Side-chain substitutions in a minibinder against an ESAT-6-like protein

The target was an ESAT-6-like protein from Microbacterium, or possibly one domain of it. Its site was an elongated, mostly helical surface on which aromatic and aliphatic side chains lay among alanines and scattered polar groups.

Target sequence: MTIRFDGDRHAQLVEVLRDATESIGRHLENLDAIVAAGRDEWTGDARTAYDTAHRQWSQALERMNANLDDAASGMDAARSAFATAEALVTRLWV

Starting sequence of the 85-residue minibinder: SEKKERLKKMALEAIEILEEDIDEQKEQLDVFEESAEEDKERAEGYKELAEEHLEFVRRVKRRQRANLKIIANALRALAKAIRKL

In silico complex, binder last:
Amino acid sequence: MTIRFDGDRHAQLVEVLRDATESIGRHLENLDAIVAAGRDEWTGDARTAYDTAHRQWSQALERMNANLDDAASGMDAARSAFATAEALVTRLWV
Amino acid sequence: SEKKERLKKMALEAIEILEEDIDEQKEQLDVFEESAEEDKERAEGYKELAEEHLEFVRRVKRRQRANLKIIANALRALAKAIRKL
Repeated sequence: MTIRFDGDRHAQLVEVLRDATESIGRHLENLDAIVAAGRDEWTGDARTAYDTAHRQWSQALERMNANLDDAASGMDAARSAFATAEALVTRLWV
Repeated sequence: SEKKERLKKMALEAIEILEEDIDEQKEQLDVFEESAEEDKERAEGYKELAEEHLEFVRRVKRRQRANLKIIANALRALAKAIRKL
């Protein structure tokens, strides 16, 4: 039987995605700092665009982190289900 | 004759033993088939788990890409506004 779920690889891929999400978060914080440092020089449409963008990406980043928490929980559930199924198949072979 | 009756009784008893052997093998064949049916059901269950997992992963991907698009669009709008400065 060569069919199997590679739970360790799937967990590693979720962590790669978490690391990438954290990097985006750090780069957004840096952008925030740059804009804050020039606050008196940001006027009109640029200030409005920043405020709108900041709210949009802050909410999106929060959802991305929640989605990856769901993914990690889902990987744990899948690992258990496949391990149970594989244990039953292995008993039939032995 | 006494001999004839003895042989007839022995033959009928041998036939009964064979009939029991036949019934027993029928039961053993049923068990053999049940084991194969259980194997098939487990394989189908495993396939269903894999399909559910793939669909779950596809939902995770879809949600992450939708949020990445929101961030990309927000950055694009900001960049456009900054270039007008």

All structures and binding effects described here were estimated by computation, and experiments would be required to confirm them.

The starting binder engaged the target chiefly through the second of its two helices. At one end, binder H53 lay against target F5, H10, M75 and A78, and toward the other, binder I71, L75 and L78 gathered around target W57. Each variant was made from the best design so far, called the reference, and compared with it.

The first variant changed D to E at position 39 in helix 1, and the predicted effect was neutral. Binder D39 had no persistent partner, whereas the longer E39 reached target F5, D6 and H10 and hydrogen-bonded to the D6 backbone. Other contacts shifted too, with binder Y46 losing its packing on target F82 and E86, which may have offset the gain. The starting design remained the reference.

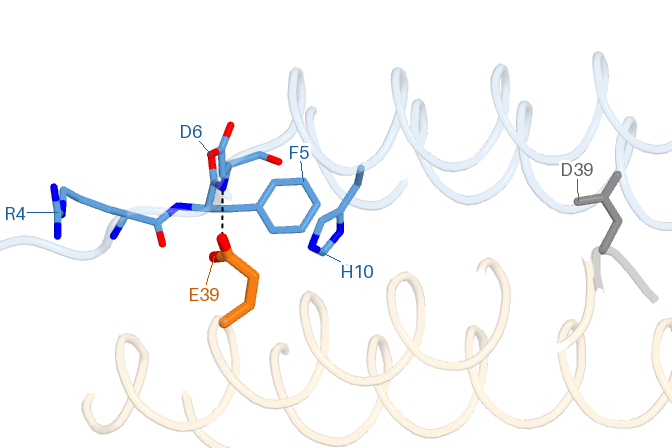
D to E at position 39, with the old binder laid onto the new pose, the old side chain gray, the new one orange, and target R4, F5, D6 and H10 blue. The close-ups each come from a single predicted structure, whose polar contacts are dashed; a bond that most other predictions lack is treated as absent in the text.

Changing I to V at position 70 in helix 2 was also computed to be neutral. Binder I70 had rested on target Q56 and A60. The smaller valine could not be placed reliably, so the reason for this tolerance was unclear, and I70 was retained.

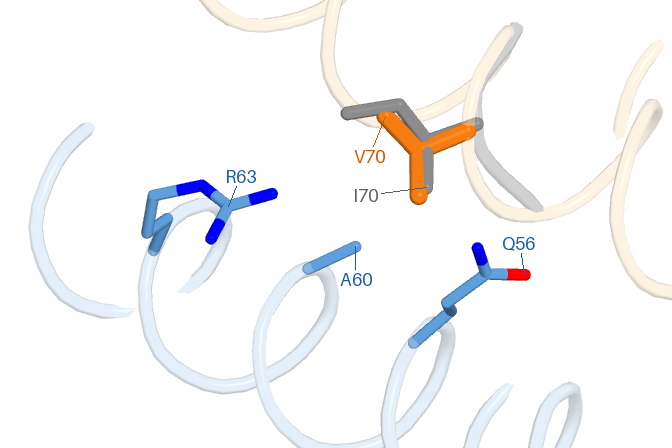
I to V at position 70, beside target Q56, A60 and R63.

The next variant combined Q to E at position 25 with N to G at position 67, and it was computed to be favorable. Position 25, in helix 1, had no lasting target contact before or after. In helix 2, binder N67 had packed against target A60 and M64 and hydrogen-bonded to target R63, while G67 only grazed A60 and M64. Binder I71 gained contact with target M64, so removing a side chain may have let the helices settle together, although neither substitution was tested alone. Both entered the reference.

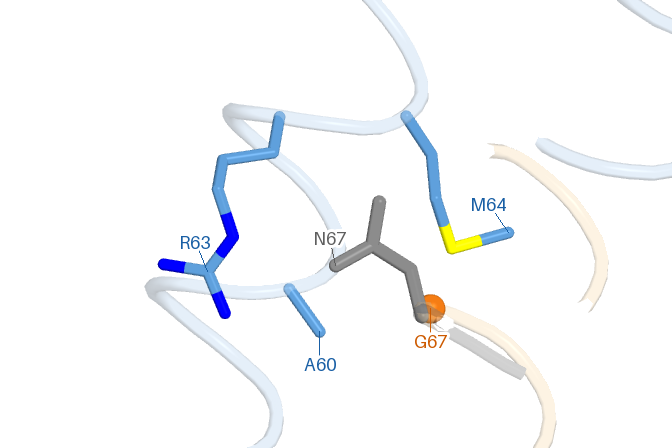
N to G at position 67, facing target A60, R63 and M64.

Substituting S to L at position 35 and D to F at position 39 had a strongly positive predicted effect. Neither of the original helix 1 residues had engaged the target consistently. Now binder L35 lay against target R9, H10 and L13, and binder F39 settled among target I3, R4, F5 and F82. The pose shifted, and binder K4, L7 and M10 met target E41, A37 and I34, respectively. The larger nonpolar side chains probably covered hydrophobic surface and helped draw helix 1 onto the target. The gain belonged to the pair, and both were carried forward.

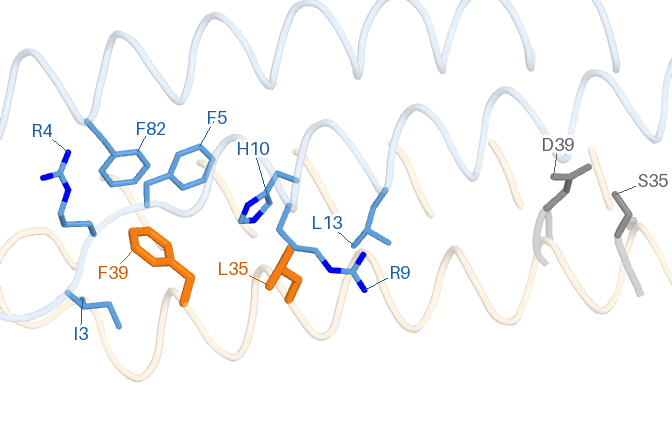
S to L at position 35 and D to F at position 39, with the old binder laid onto the new pose, near target I3, F5, R9, H10, L13 and F82.

A variant with L to M at position 7 and R to V at position 63 was computed to be neutral. In helix 1, binder M7 touched target G38 where L7 had touched A37. In helix 2, binder V63 met target N67 just as R63 had, suggesting that this contact did not depend on a charge. The reference was unchanged.

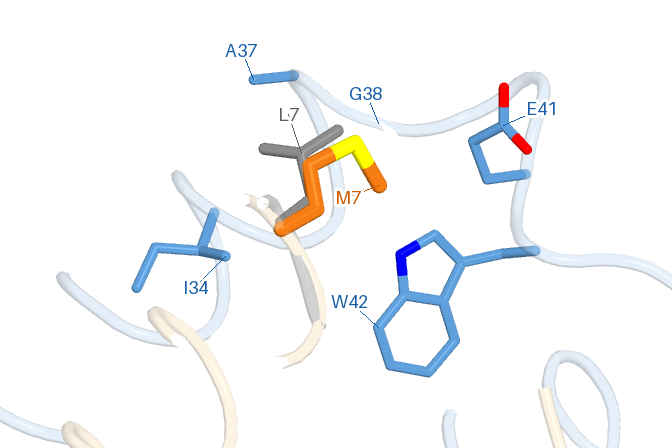
L to M at position 7, near target I34, A37, G38, E41 and W42.

For I to K at position 22, the predicted effect was strongly negative. Both side chains at this helix 1 position only brushed target I24, so the target contacts did not explain the loss. A charge in place of a hydrophobic group may have disturbed the binder's own packing. The reference kept I22.

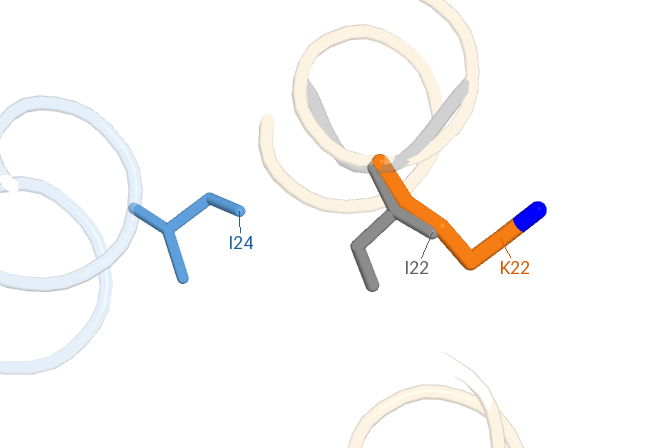
I to K at position 22, beside target I24.

Combining F to D at position 39 with G to F at position 67 was computed to be strongly unfavorable. Binder D39 hydrogen-bonded to target H10 but gave up the packing against target I3, R4, F5 and F82. Binder F67 lay against target R63 and M64, where glycine had only skimmed A60 and M64, and binder A11 lost target W42. Lost hydrophobic cover, crowding at position 67, or both may have been responsible. Neither substitution was kept.

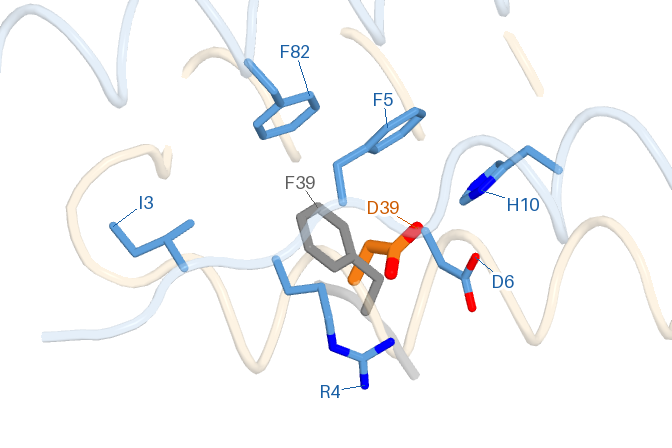
F to D at position 39, near target I3, R4, F5, D6, H10 and F82.

The substitution of A to Y at position 74 was computed to be highly unfavorable. Binder A74, in helix 2, had sat against target A53. Facing alanines allow helices to approach closely, and a tyrosine ring may have been too large for the space, although its placement was uncertain. Alanine stayed.

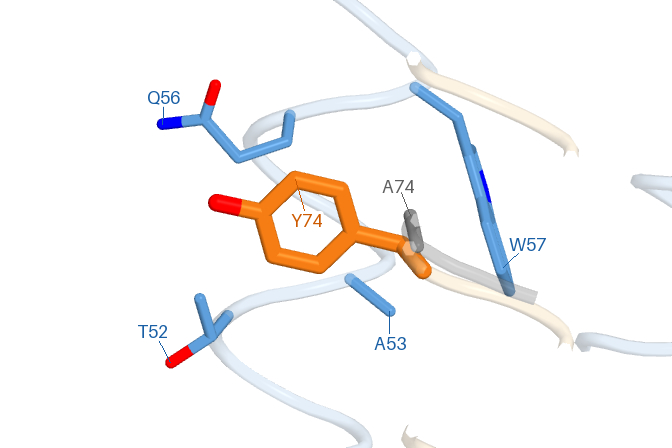
A to Y at position 74, opposite target T52, A53, Q56 and W57.

Changing K to W at position 8 had a large negative predicted effect. Binder K8, early in helix 1, had no regular target partner. W8 packed against target E41 and W42, but binder A11 lost its contact with that same W42. The bulky ring may have displaced a closer fit, a reminder that a new contact need not improve an interface. The variant was set aside.

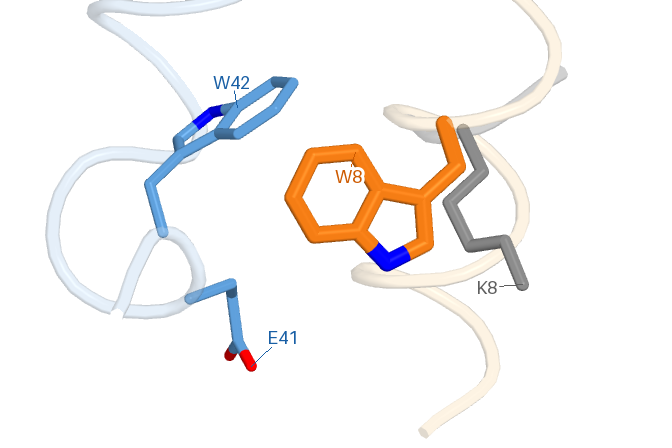
K to W at position 8, next to target E41 and W42.

Pairing E to Q at position 25 with L to R at position 49 was computed to be strongly unfavorable. In the current reference, binder E25 lay against target A20 and hydrogen-bonded to both the backbone and side chain of target T21. Q25 added contact with target L17 but lost the backbone bond. In helix 2, binder R49 still met target F82, but brought a charge to a ring that leucine had covered. Either change could have been responsible, and neither was kept.

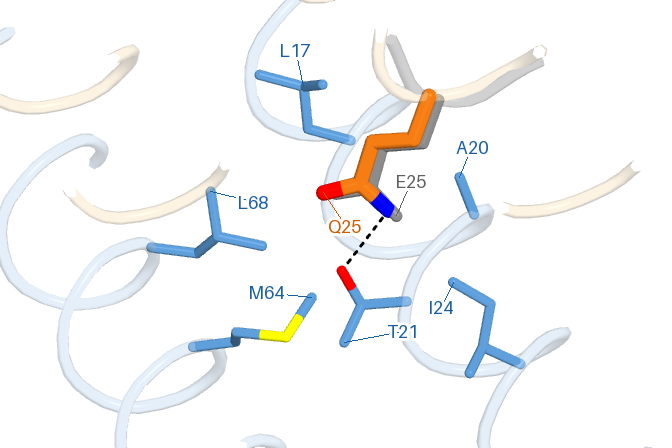
E to Q at position 25, near target L17, A20, T21 and I24.

The predicted effect of R to V at position 42 together with L to F at position 75 was negative. In helix 1, binder R42 had packed against target I3, which the shorter valine scarcely reached. In helix 2, binder F75 preserved the leucine's contact with target W57. Binder I71 gained target I24 and L28, and binder L78 gained target L31, but binder A11 lost target W42. Looser packing toward the ends of helix 1 may have outweighed those gains, and the reference stood.

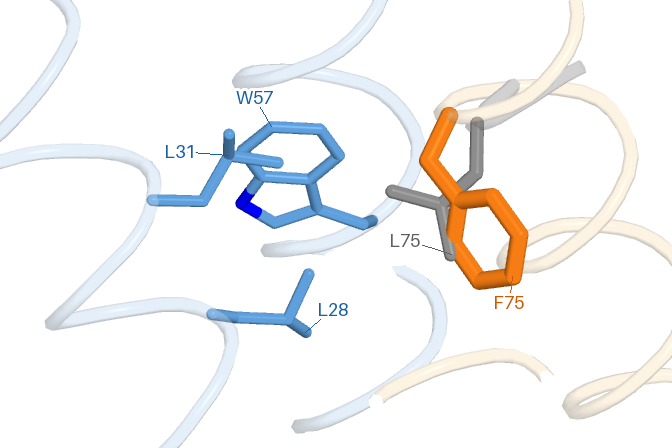
L to F at position 75, among target L28, L31 and W57.

A change of F to W at position 32 was computed to be favorable. Binder F32, in helix 1, had occupied a hydrophobic patch formed by target L13, V14, L17 and M75. W32 kept those contacts and added both packing and a hydrogen bond with target H10. The indole, a broad ring system with an NH donor, probably suited a nonpolar patch with a polar edge. Elsewhere, binder E25 gained target L17, while binder H53 and F56 lost packing with target H10 and M75, respectively. W32 joined the reference.

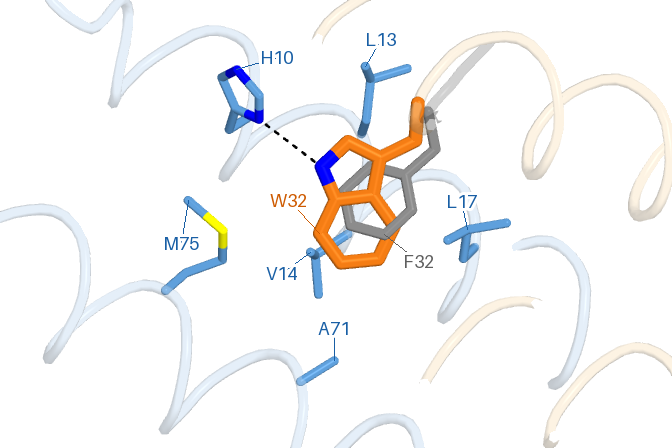
F to W at position 32, among target H10, L13, V14, L17 and M75.

With Y to Q at position 46 and H to F at position 53, the predicted effect was neutral. Binder Y46, in the connecting loop, had hydrogen-bonded to the backbone of target I3 and touched target F82, whereas Q46 met target A85. In helix 2, binder F53 gave up the histidine's hydrogen bond to target H10, but packed against H10 and A78 as well as the existing partners F5, M75 and F82. Broader packing may have balanced the lost bonds. Neither substitution was adopted.

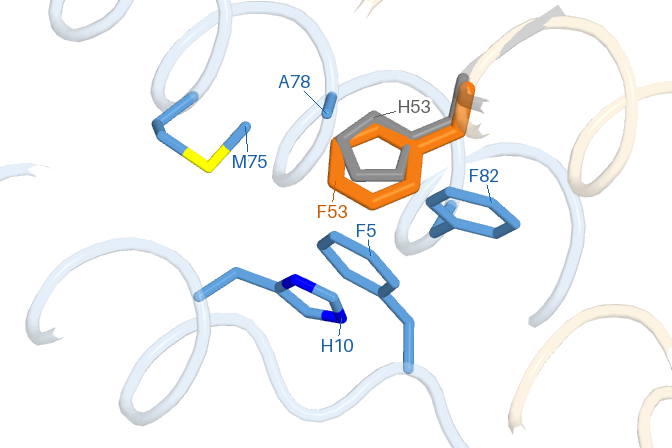
H to F at position 53, near target F5, H10, M75, A78 and F82.

The combination of F to S at position 39 and F to L at position 56 was computed to be highly unfavorable. Binder S39 hydrogen-bonded to target H10 but abandoned the cluster of target I3, R4, F5 and F82. In helix 2, binder L56 kept contact with target G74 and lost A71. Binder W32 and H53 also lost target M75 and F82, respectively. Removing both rings probably left hydrophobic surface poorly covered, and the reference retained them.

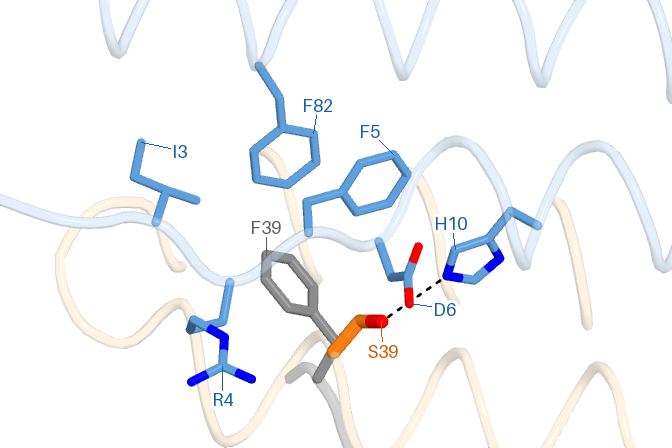
F to S at position 39, near target I3, R4, F5, H10 and F82.

For I to E at position 17, the predicted effect was neutral. Binder I17, in helix 1, had rested against target H27, whereas E17 found no lasting partner. Binder E25 gained packing with target T21, so the lost contact may have been either minor or compensated. The reference kept I17.

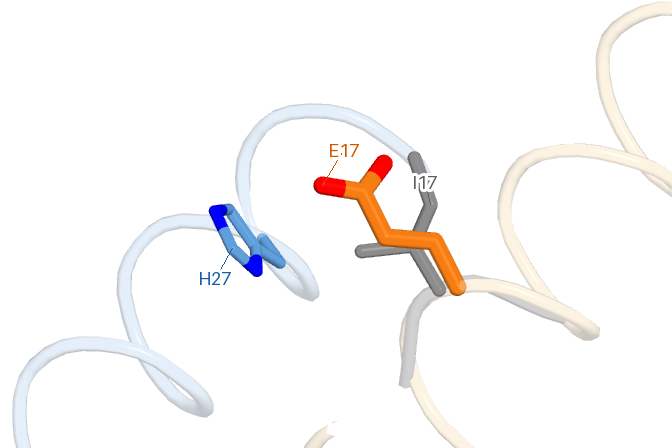
I to E at position 17, beside target H27.

Substituting F to Y at position 39 and A to Y at position 50 gave a strongly negative predicted effect. Binder Y39 lay against target D6 instead of the cluster that phenylalanine had occupied. In helix 2, binder Y50 packed against target F82, which A50 had only skimmed. The hydroxyl at position 39 may have been hard to bury, or the new ring at position 50 may have crowded that site. This variant could not separate the two explanations and was not retained.

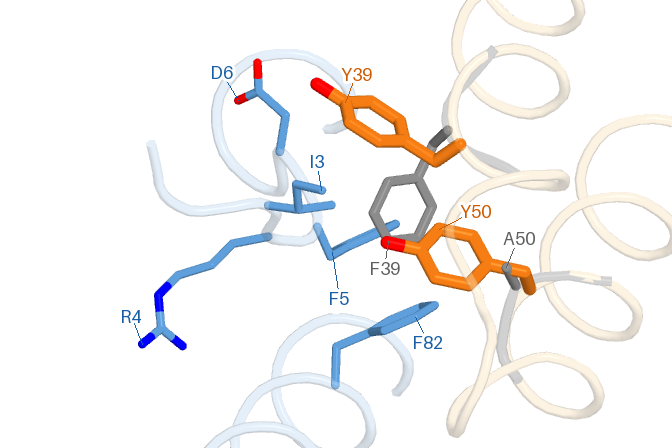
F to Y at position 39 and A to Y at position 50, near target I3, R4, F5, D6 and F82.

The best design overall was the reference carrying E25, W32, L35, F39 and G67. It was computed to be far more favorable than the start, and its interface was predicted with confidence.

Final sequence: SEKKERLKKMALEAIEILEEDIDEEKEQLDVWEELAEEFKERAEGYKELAEEHLEFVRRVKRRQRAGLKIIANALRALAKAIRKL

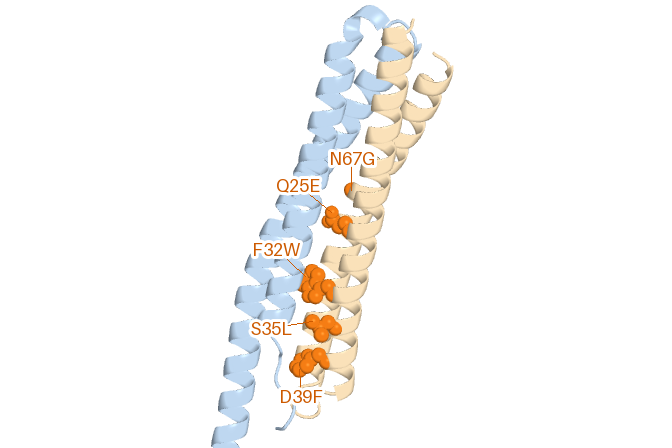
The whole final complex, with the target pale blue, the binder pale orange, and the side chains that differ from the start as orange spheres.

The predictions favored a binder that laid both helices along this target. In helix 1, they favored tryptophan at position 32 for the hydrophobic patch beside target H10, and the pair of leucine at 35 and phenylalanine at 39 for the surface around target L13, F5 and F82. Binder E25 supplied hydrogen bonds to target T21. In helix 2, the favored design kept leucine at 49, rings at 53 and 56, small residues at 67 and 74, and aliphatic side chains at 71, 75 and 78 around target W57.

The predictions argued against lysine at binder position 22 and bulky rings at positions 8 and 74. Every variant that removed binder F39 was also computed to be strongly unfavorable, although each carried a second substitution. Overall, they favored covering the target's hydrophobic patches while keeping side chains small where the helices came close.